Q: The target is a DUF2190 domain-containing protein from Haloferuviridae.

Target sequence: MSTTQGEHTFDTEVLVSGEEIRGYSAASQLTQGEPVGISGDYEVDASASGEGDFIGVALYDVASGEEVAIAGDDCEVRVEVSETITAGEELLPDGVGSFESVGTSAGSNGVAIAQEGAASGELVEAYIYAVQGSEA

Starting binder: SDRRRLEEFLERPEIREVIREAAAEFRRENGRPPEDNQLMKAASRKVIARYYAENPGNDLSRGEIFLVIRRNWERIRRQ

In silico complex, binder last:
Amino acid sequence: MSTTQGEHTFDTEVLVSGEEIRGYSAASQLTQGEPVGISGDYEVDASASGEGDFIGVALYDVASGEEVAIAGDDCEVRVEVSETITAGEELLPDGVGSFESVGTSAGSNGVAIAQEGAASGELVEAYIYAVQGSEA
Amino acid sequence: SDRRRLEEFLERPEIREVIREAAAEFRRENGRPPEDNQLMKAASRKVIARYYAENPGNDLSRGEIFLVIRRNWERIRRQ
């Protein structure tokens, strides 16, 4: 699926819907469906555990130093999960390049809600509703 | 230093066994072998847990350890 954001066009297998898409430099290799946070000037890397630095989801695999499109709030995006997920579960970054259930992390608030079930390692459609600034 | 200690830990031969276990677990849960990036993440979760258990004074976060593993993945995978 080809998507245009400003003057950029990119292919993505994971963006389902949404317009809050911004370009950043990748601080390291990133994979599609991975949660990211800010790591420098217009630069992102894997999000830390929890909701505290999350700004969105990488929309395709990217090498370090290259531009990556990040889907933020109000986007429906297929995200990588690190455990079995049931539809309706709230998700948080797991700190190792994937999402996990709020219940597993013992976190207070999620950043996305799963729209379907999935096994560990799969992509699951999720609605992103909170980026950086969520309650701890 | 904590970074040097982690790098030495990642050189240990038992890391190969941890990667093998992660691959087997992924296959059991998903009915197929992992792609390399999936294996790297699954193995990282196990390596991090083992590192914390053996190094309780460690100041590195899960994310910091993960990024070291990702940066060195090809070398770690093939040792």

A: All structures and binding outcomes here are computed predictions, not measurements.

Q: What does L67I+R70E do in the binder's fourth helix?

A: It ranks worse than the start, which remains the current lead. Binder Leu67 rests against target Asp45, while Arg70 hydrogen-bonds to the target's Gln29 backbone and forms a salt bridge with Glu34. The variant cannot be placed reliably. Glutamate facing Glu34 is probably repelled, though the isoleucine may also contribute.

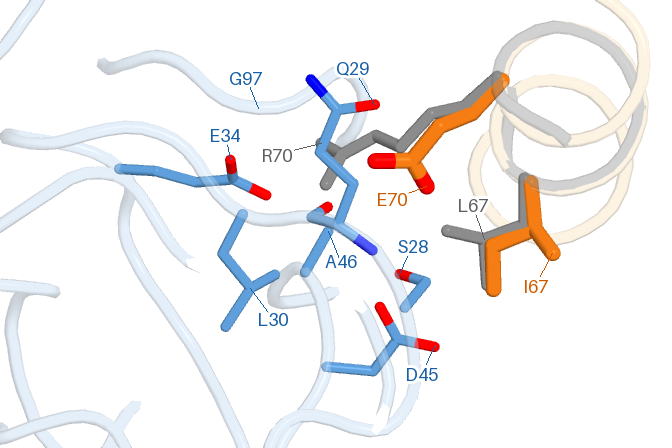
L67I+R70E is overlaid on the earlier pose, with old side chains gray, new ones orange, and target residues, including Gln29, Glu34 and Asp45, blue. Here and below, any dashes link polar atoms that lie close in one sampled model; the discussion ignores those that don't recur across predictions.

Q: What about R62D+G63D, earlier in that helix?

A: This design ranks far better and becomes the current lead. Binder position 62 trades a hydrogen bond to the target's Asp94 backbone for bonds to the side chain and backbone of Ser49. Where Gly63 only grazes target Gly95, Asp63 lies against Ser47 and Ala48, despite the like charge of target Asp53 nearby. Binder Ser44 also meets target Val96. Engaging the Ser49 loop plausibly helps, but neither substitution can take sole credit.

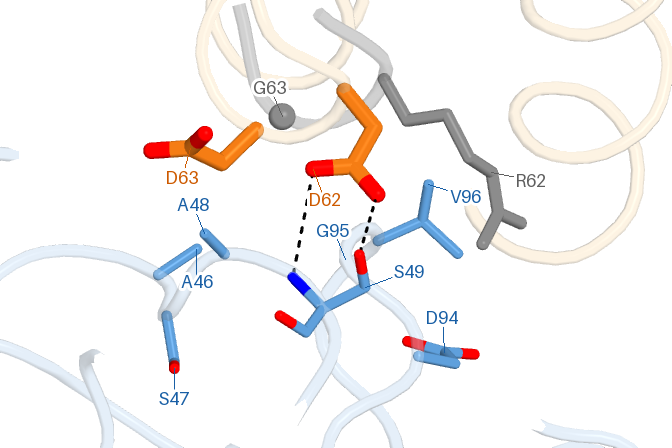
R62D+G63D is shown with target Ser47, Ala48, Ser49 and Asp94.

Q: How does L67Y+R70W fare?

A: It ranks lower, and the binder docks differently. In the current lead, Leu67 touches target Asp45, and Arg70 pairs with both Glu34 and Asp45. The new aromatic rings instead meet target Ile21, with the tyrosine also contacting Ala69 and hydrogen-bonding to Glu67. Losing the positive charge may release the helix from its acidic site.

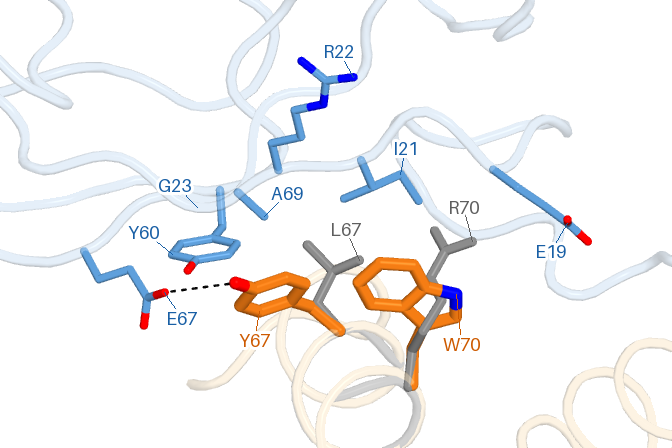
L67Y+R70W appears near target Ile21, Glu67 and Ala69, with the old binder overlaid on the new pose.

Q: And D62N?

A: That ranks higher and is carried forward. Binder Asn62 keeps a hydrogen bond to target Ser49 and exchanges the bond to its backbone for one to the Asp94 backbone. Unlike aspartate, an amide can donate as well as accept hydrogen bonds, which may suit bridging these loops. Binder Asp63 shifts from target Ser47 to Gly95, while binder Phe26 and Ser44 ease away from target Gly121 and Val96.

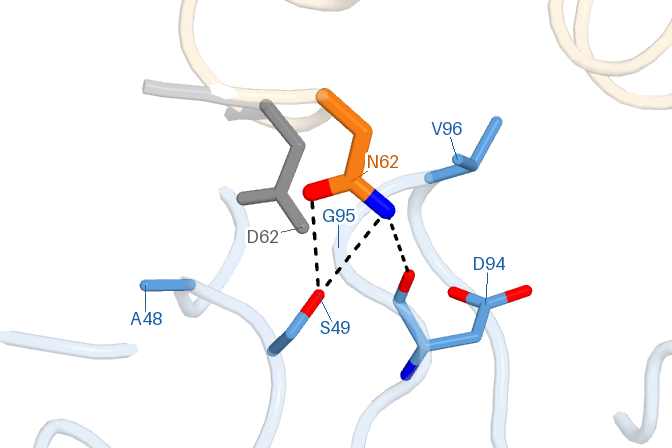
D62N is shown among target Ser49, Asp94 and Gly95.

Q: What happens with R45L, in the binder's third helix?

A: The design ranks far worse. Arg45 lies along target Ser82 and Val96 and forms a salt bridge with Asp94. Leucine retains only the Val96 contact, suggesting that hydrophobic packing cannot replace arginine's reach and charge.

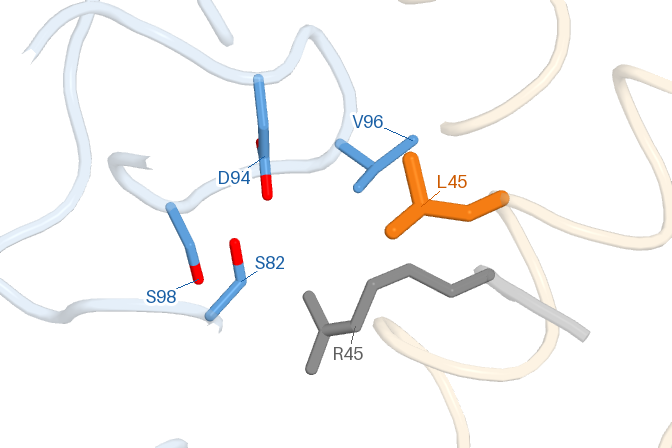
R45L is drawn with target Ser82, Asp94 and Val96.

Q: And R45N at the same position?

A: It also ranks far lower, with no dependable placement on the target. Asparagine is polar but short and neutral, so it presumably cannot reproduce the pairing with target Asp94 either. Arg45 stays.

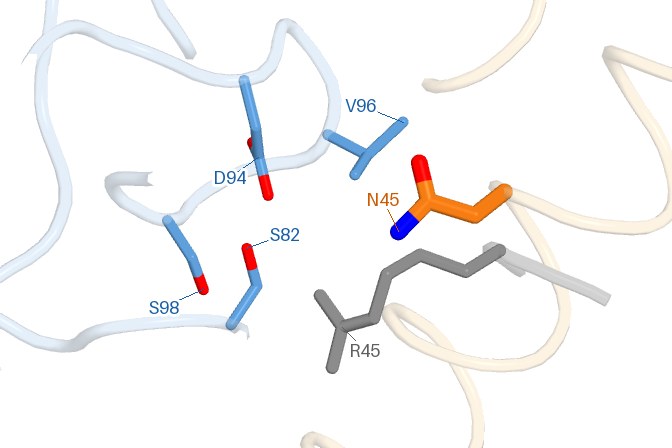
R45N appears beside target Ser82, Asp94 and Val96.

Q: What comes of F26I+M40Y, in the second and third helices?

A: It ranks far worse. Binder Phe26 only brushes target Ser120 and Gly121, and Met40 has no consistent target partner, yet the variant's pose is uncertain. Direct contacts do not explain this; the binder's own packing may be disturbed.

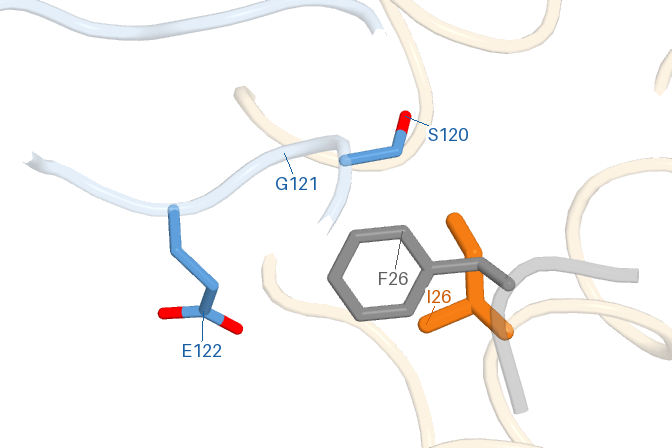
F26I is overlaid on the earlier pose near target Ser120, Gly121 and Glu122.

Q: How about K41Q+D63E?

A: This pair ranks far lower and leaves the docking unresolved. Binder Lys41, in the third helix, forms salt bridges with target Glu34 and Glu80 and hydrogen-bonds to Thr31 and the Gly97 backbone. Neutral glutamine cannot supply those salt bridges, a likely cost. Lengthening binder Asp63 could also upset its fit against target Ala48 and Gly95.

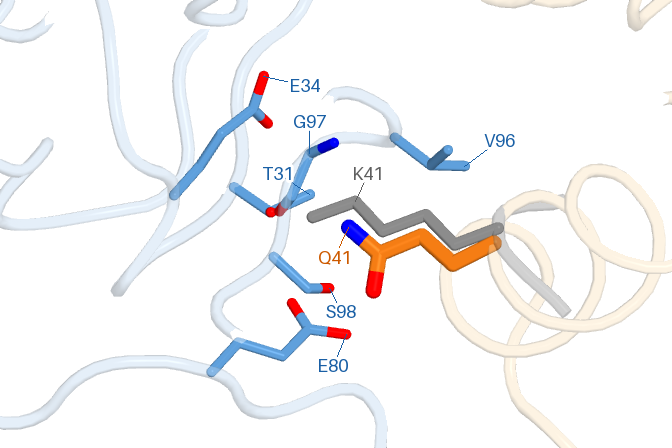
K41Q is superimposed on the earlier pose beside target Thr31, Glu34, Glu80 and Gly97.

Q: Where does N62S land?

A: It ranks below the current lead. Binder Asn62 hydrogen-bonds to target Ser49 and the Asp94 backbone, whereas serine merely skims Gly95. It is probably too short to span the two loops.

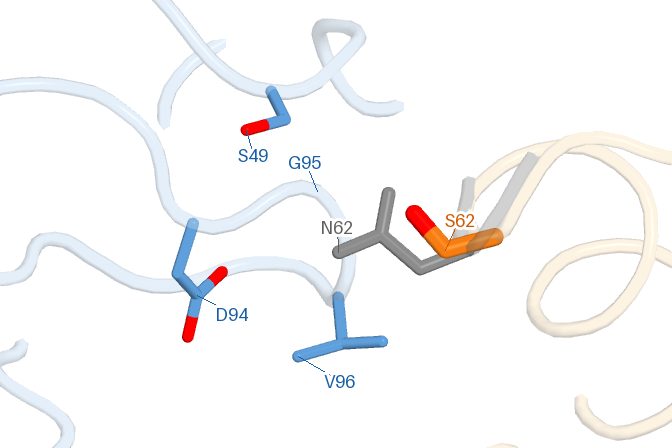
N62S is shown with target Ser49, Asp94 and Gly95.

Q: What does Q38A+K41E do in the third helix?

A: It ranks far worse, and no reliable complex emerges. Alanine lacks the amide with which binder Gln38 bonds to the target's Gly121 backbone, and Glu41 would bring negative charge between target Glu34 and Glu80. Either could hurt, and their effects are not separated here.

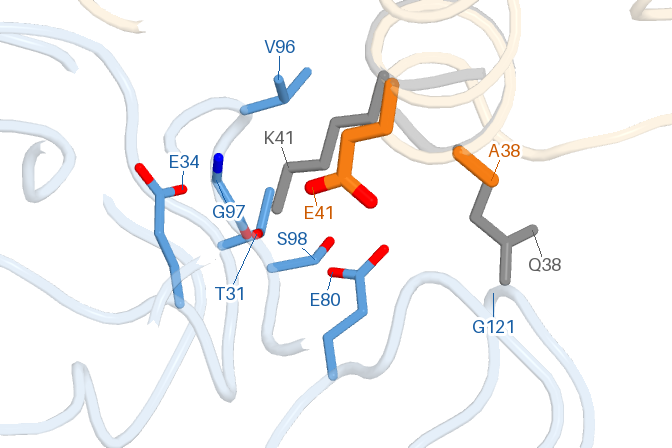
Q38A+K41E is overlaid on the earlier pose near target Glu34, Glu80 and Gly121.

Q: And R32K+R70L?

A: That design ranks far lower, again without a trustworthy pose. Binder Arg32 sits in a loop with no lasting target contact. Arg70, however, touches target Ser28, bonds to the Gln29 backbone and pairs with Glu34 and Asp45. Replacing this polar network with leucine is the likelier cause, though both positions change.

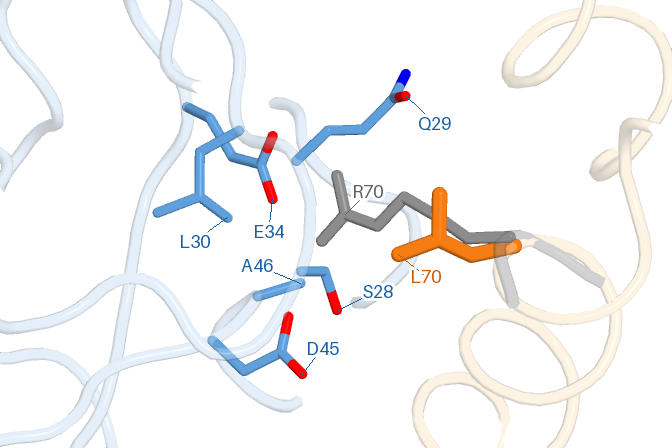
R70L is superimposed on the earlier pose beside target Ser28, Gln29, Glu34 and Asp45.

Q: How does F26K+N62Y compare?

A: It ranks far worse. Binder Lys26 gains a hydrogen bond to target Ser120, but binder Asn30 loses its bond to that residue's backbone. Tyr62 leans on target Gly95 and Val96, giving up the bonds to Ser49 and Asp94. Elsewhere, binder Asp63 leaves target Gly95, and Arg45 gains a bond to target Ser82. The new contacts apparently do not make up for those displaced.

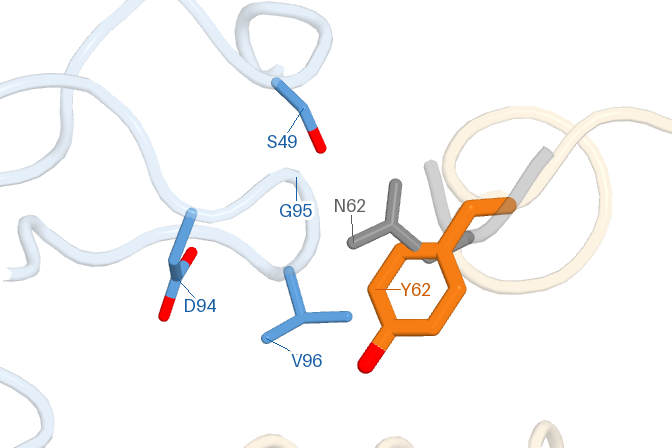
N62Y is drawn with target Ser49, Asp94, Gly95 and Val96.

Q: What about R32F+N37F?

A: This one ranks far below the current lead. Binder position 32 still has no regular target partner. In the third helix, Phe37 keeps asparagine's contact with target Thr31 but loses its hydrogen bond to Gln29. That loss and exposed hydrophobic rings may contribute, though the contacts hardly explain so large a drop.

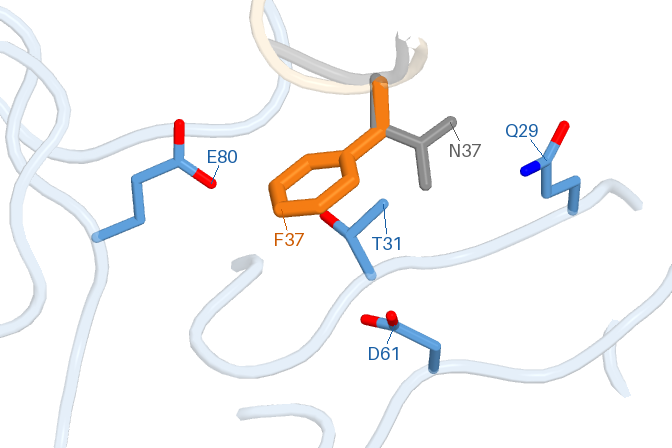
N37F appears beside target Gln29 and Thr31.

Q: What is the effect of F66Y, in the fourth helix?

A: It ranks lower. Both rings sit against target Ala46, Val96 and Gly97, and binder Arg70 switches from packing against target Ser28 to hydrogen-bonding with it. The contacts offer no clear explanation; the added hydroxyl may be poorly accommodated on this largely nonpolar patch.

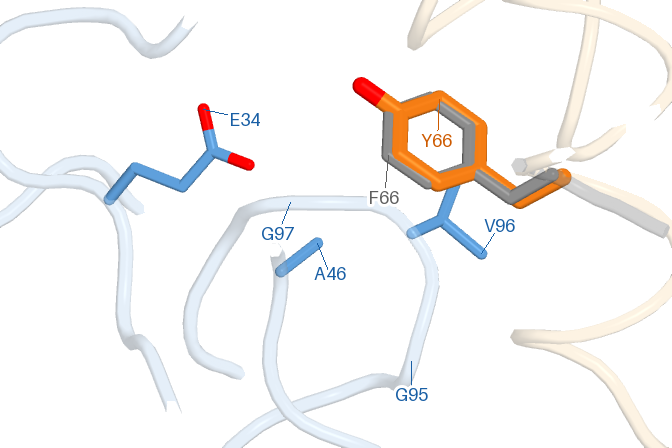
F66Y is shown with target Ala46, Val96 and Gly97.

Q: And N62R+F66Y?

A: Together they rank far worse. Binder Arg62 keeps the bond to the target's Asp94 backbone but misses Ser49, and Tyr66 loses contact with target Gly97. The drop exceeds that of F66Y alone, suggesting that arginine adds a cost, perhaps by leaving the two loops unbridged.

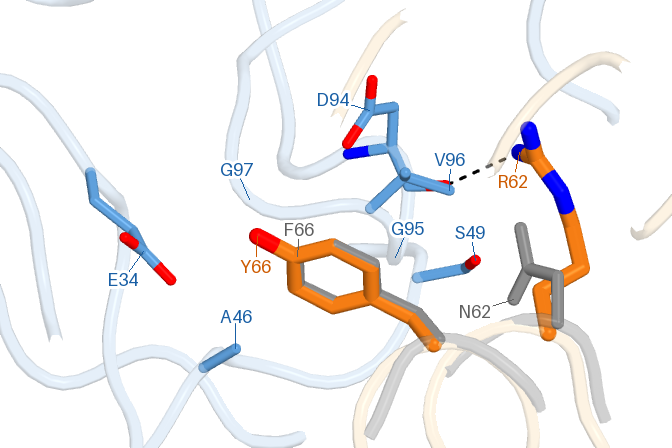
N62R+F66Y is drawn with target Ala46, Ser49, Asp94, Val96 and Gly97.

Q: How does V18I+L67K do?

A: It ranks better and becomes the current lead. Binder position 18, in the second helix, has no persistent target contact with either side chain. Lys67 preserves leucine's packing against target Asp45, adds Ala46 and hydrogen-bonds to the Ala46 backbone, while binder Arg70 gains packing against target Gln29. A long, positive side chain plausibly suits this acidic area, although Ile18 could contribute indirectly.

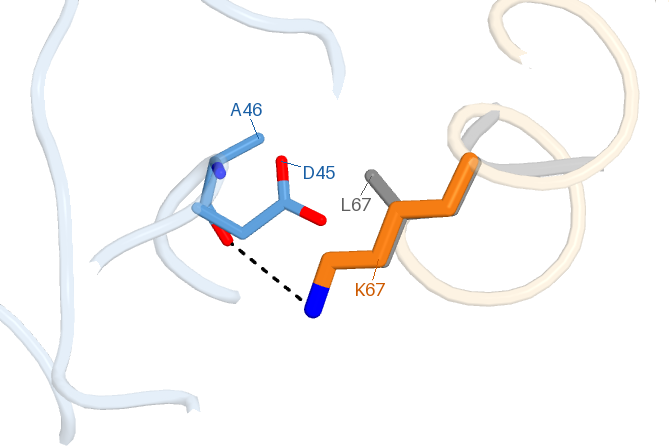
L67K appears beside target Asp45 and Ala46.

Q: What happens with N30Q+K67H?

A: The pair ranks far lower. In the second helix, binder Asn30 bonds to the target's Ser120 backbone, whereas the longer Gln30 only grazes Ala119 and Ser120. Binder His67 still touches target Asp45 and Ala46 but lacks lysine's backbone bond. Both positions seem to need the right reach, though their shares of the loss are unknown.

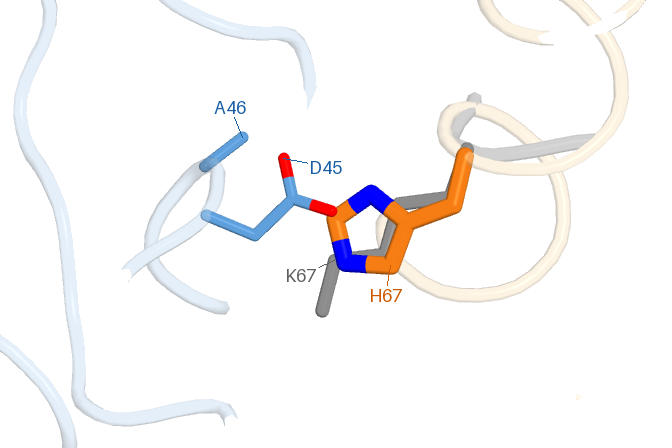
K67H is shown with target Asp45 and Ala46.

Q: And N62M+F66L?

A: It ranks far worse, with no convincing binding arrangement. Methionine lacks the amide that links binder Asn62 to target Ser49 and Asp94, and leucine offers less surface than Phe66 to target Ala46, Val96 and Gly97. Either or both may be responsible.

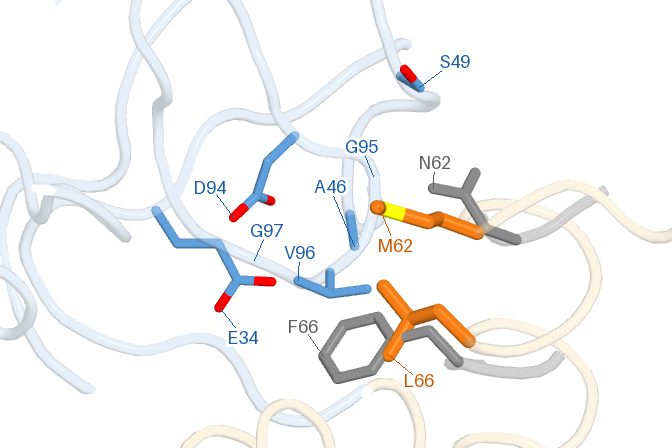
N62M+F66L is drawn with target Ala46, Ser49, Asp94 and Val96.

Q: Which design ranks highest overall?

A: The one carrying V18I+R62N+G63D+L67K relative to the start. It ranks far better than the starting binder, and its interface is predicted with confidence.

Its sequence is: SDRRRLEEFLERPEIREIIREAAAEFRRENGRPPEDNQLMKAASRKVIARYYAENPGNDLSNDEIFKVIRRNWERIRRQ

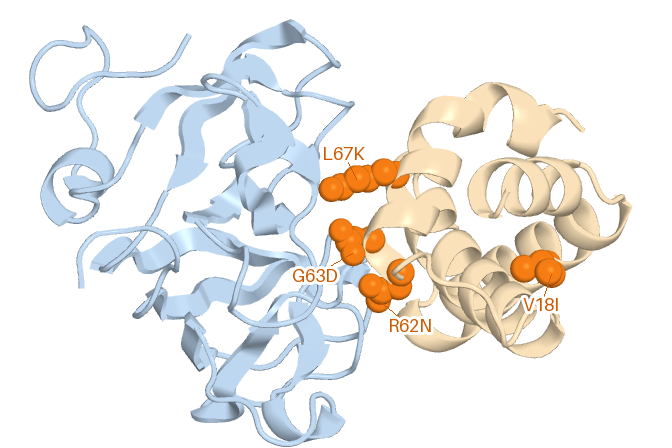
The final complex is shown with the target pale blue, the binder pale orange, and side chains that differ from the start as orange spheres.

Q: What does this target want from a binder?

A: The predictions favor long, positive side chains facing its acidic residues: binder Lys41 between target Glu34 and Glu80, Arg45 at target Asp94, and Arg70 at target Glu34 and Asp45. Binder Lys67 fits alongside, reaching the target's Ala46 backbone. Of these, only Arg45 is examined through single substitutions.

They also favor asparagine at binder position 62 to link target Ser49 and Asp94, and phenylalanine at 66 to cover target Ala46, Val96 and Gly97. The binder's Asp63 and Asn37 add packing, while its Asn30 and Gln38 amides bond to the target backbone at Ser120 and Gly121.

The predictions argue against removing or reversing the positive charges at binder positions 41, 45 and 70, replacing Asn62 with something shorter or bulkier, and adding a hydroxyl to Phe66. Designs that trade polar contacts for hydrophobic bulk consistently rank lower.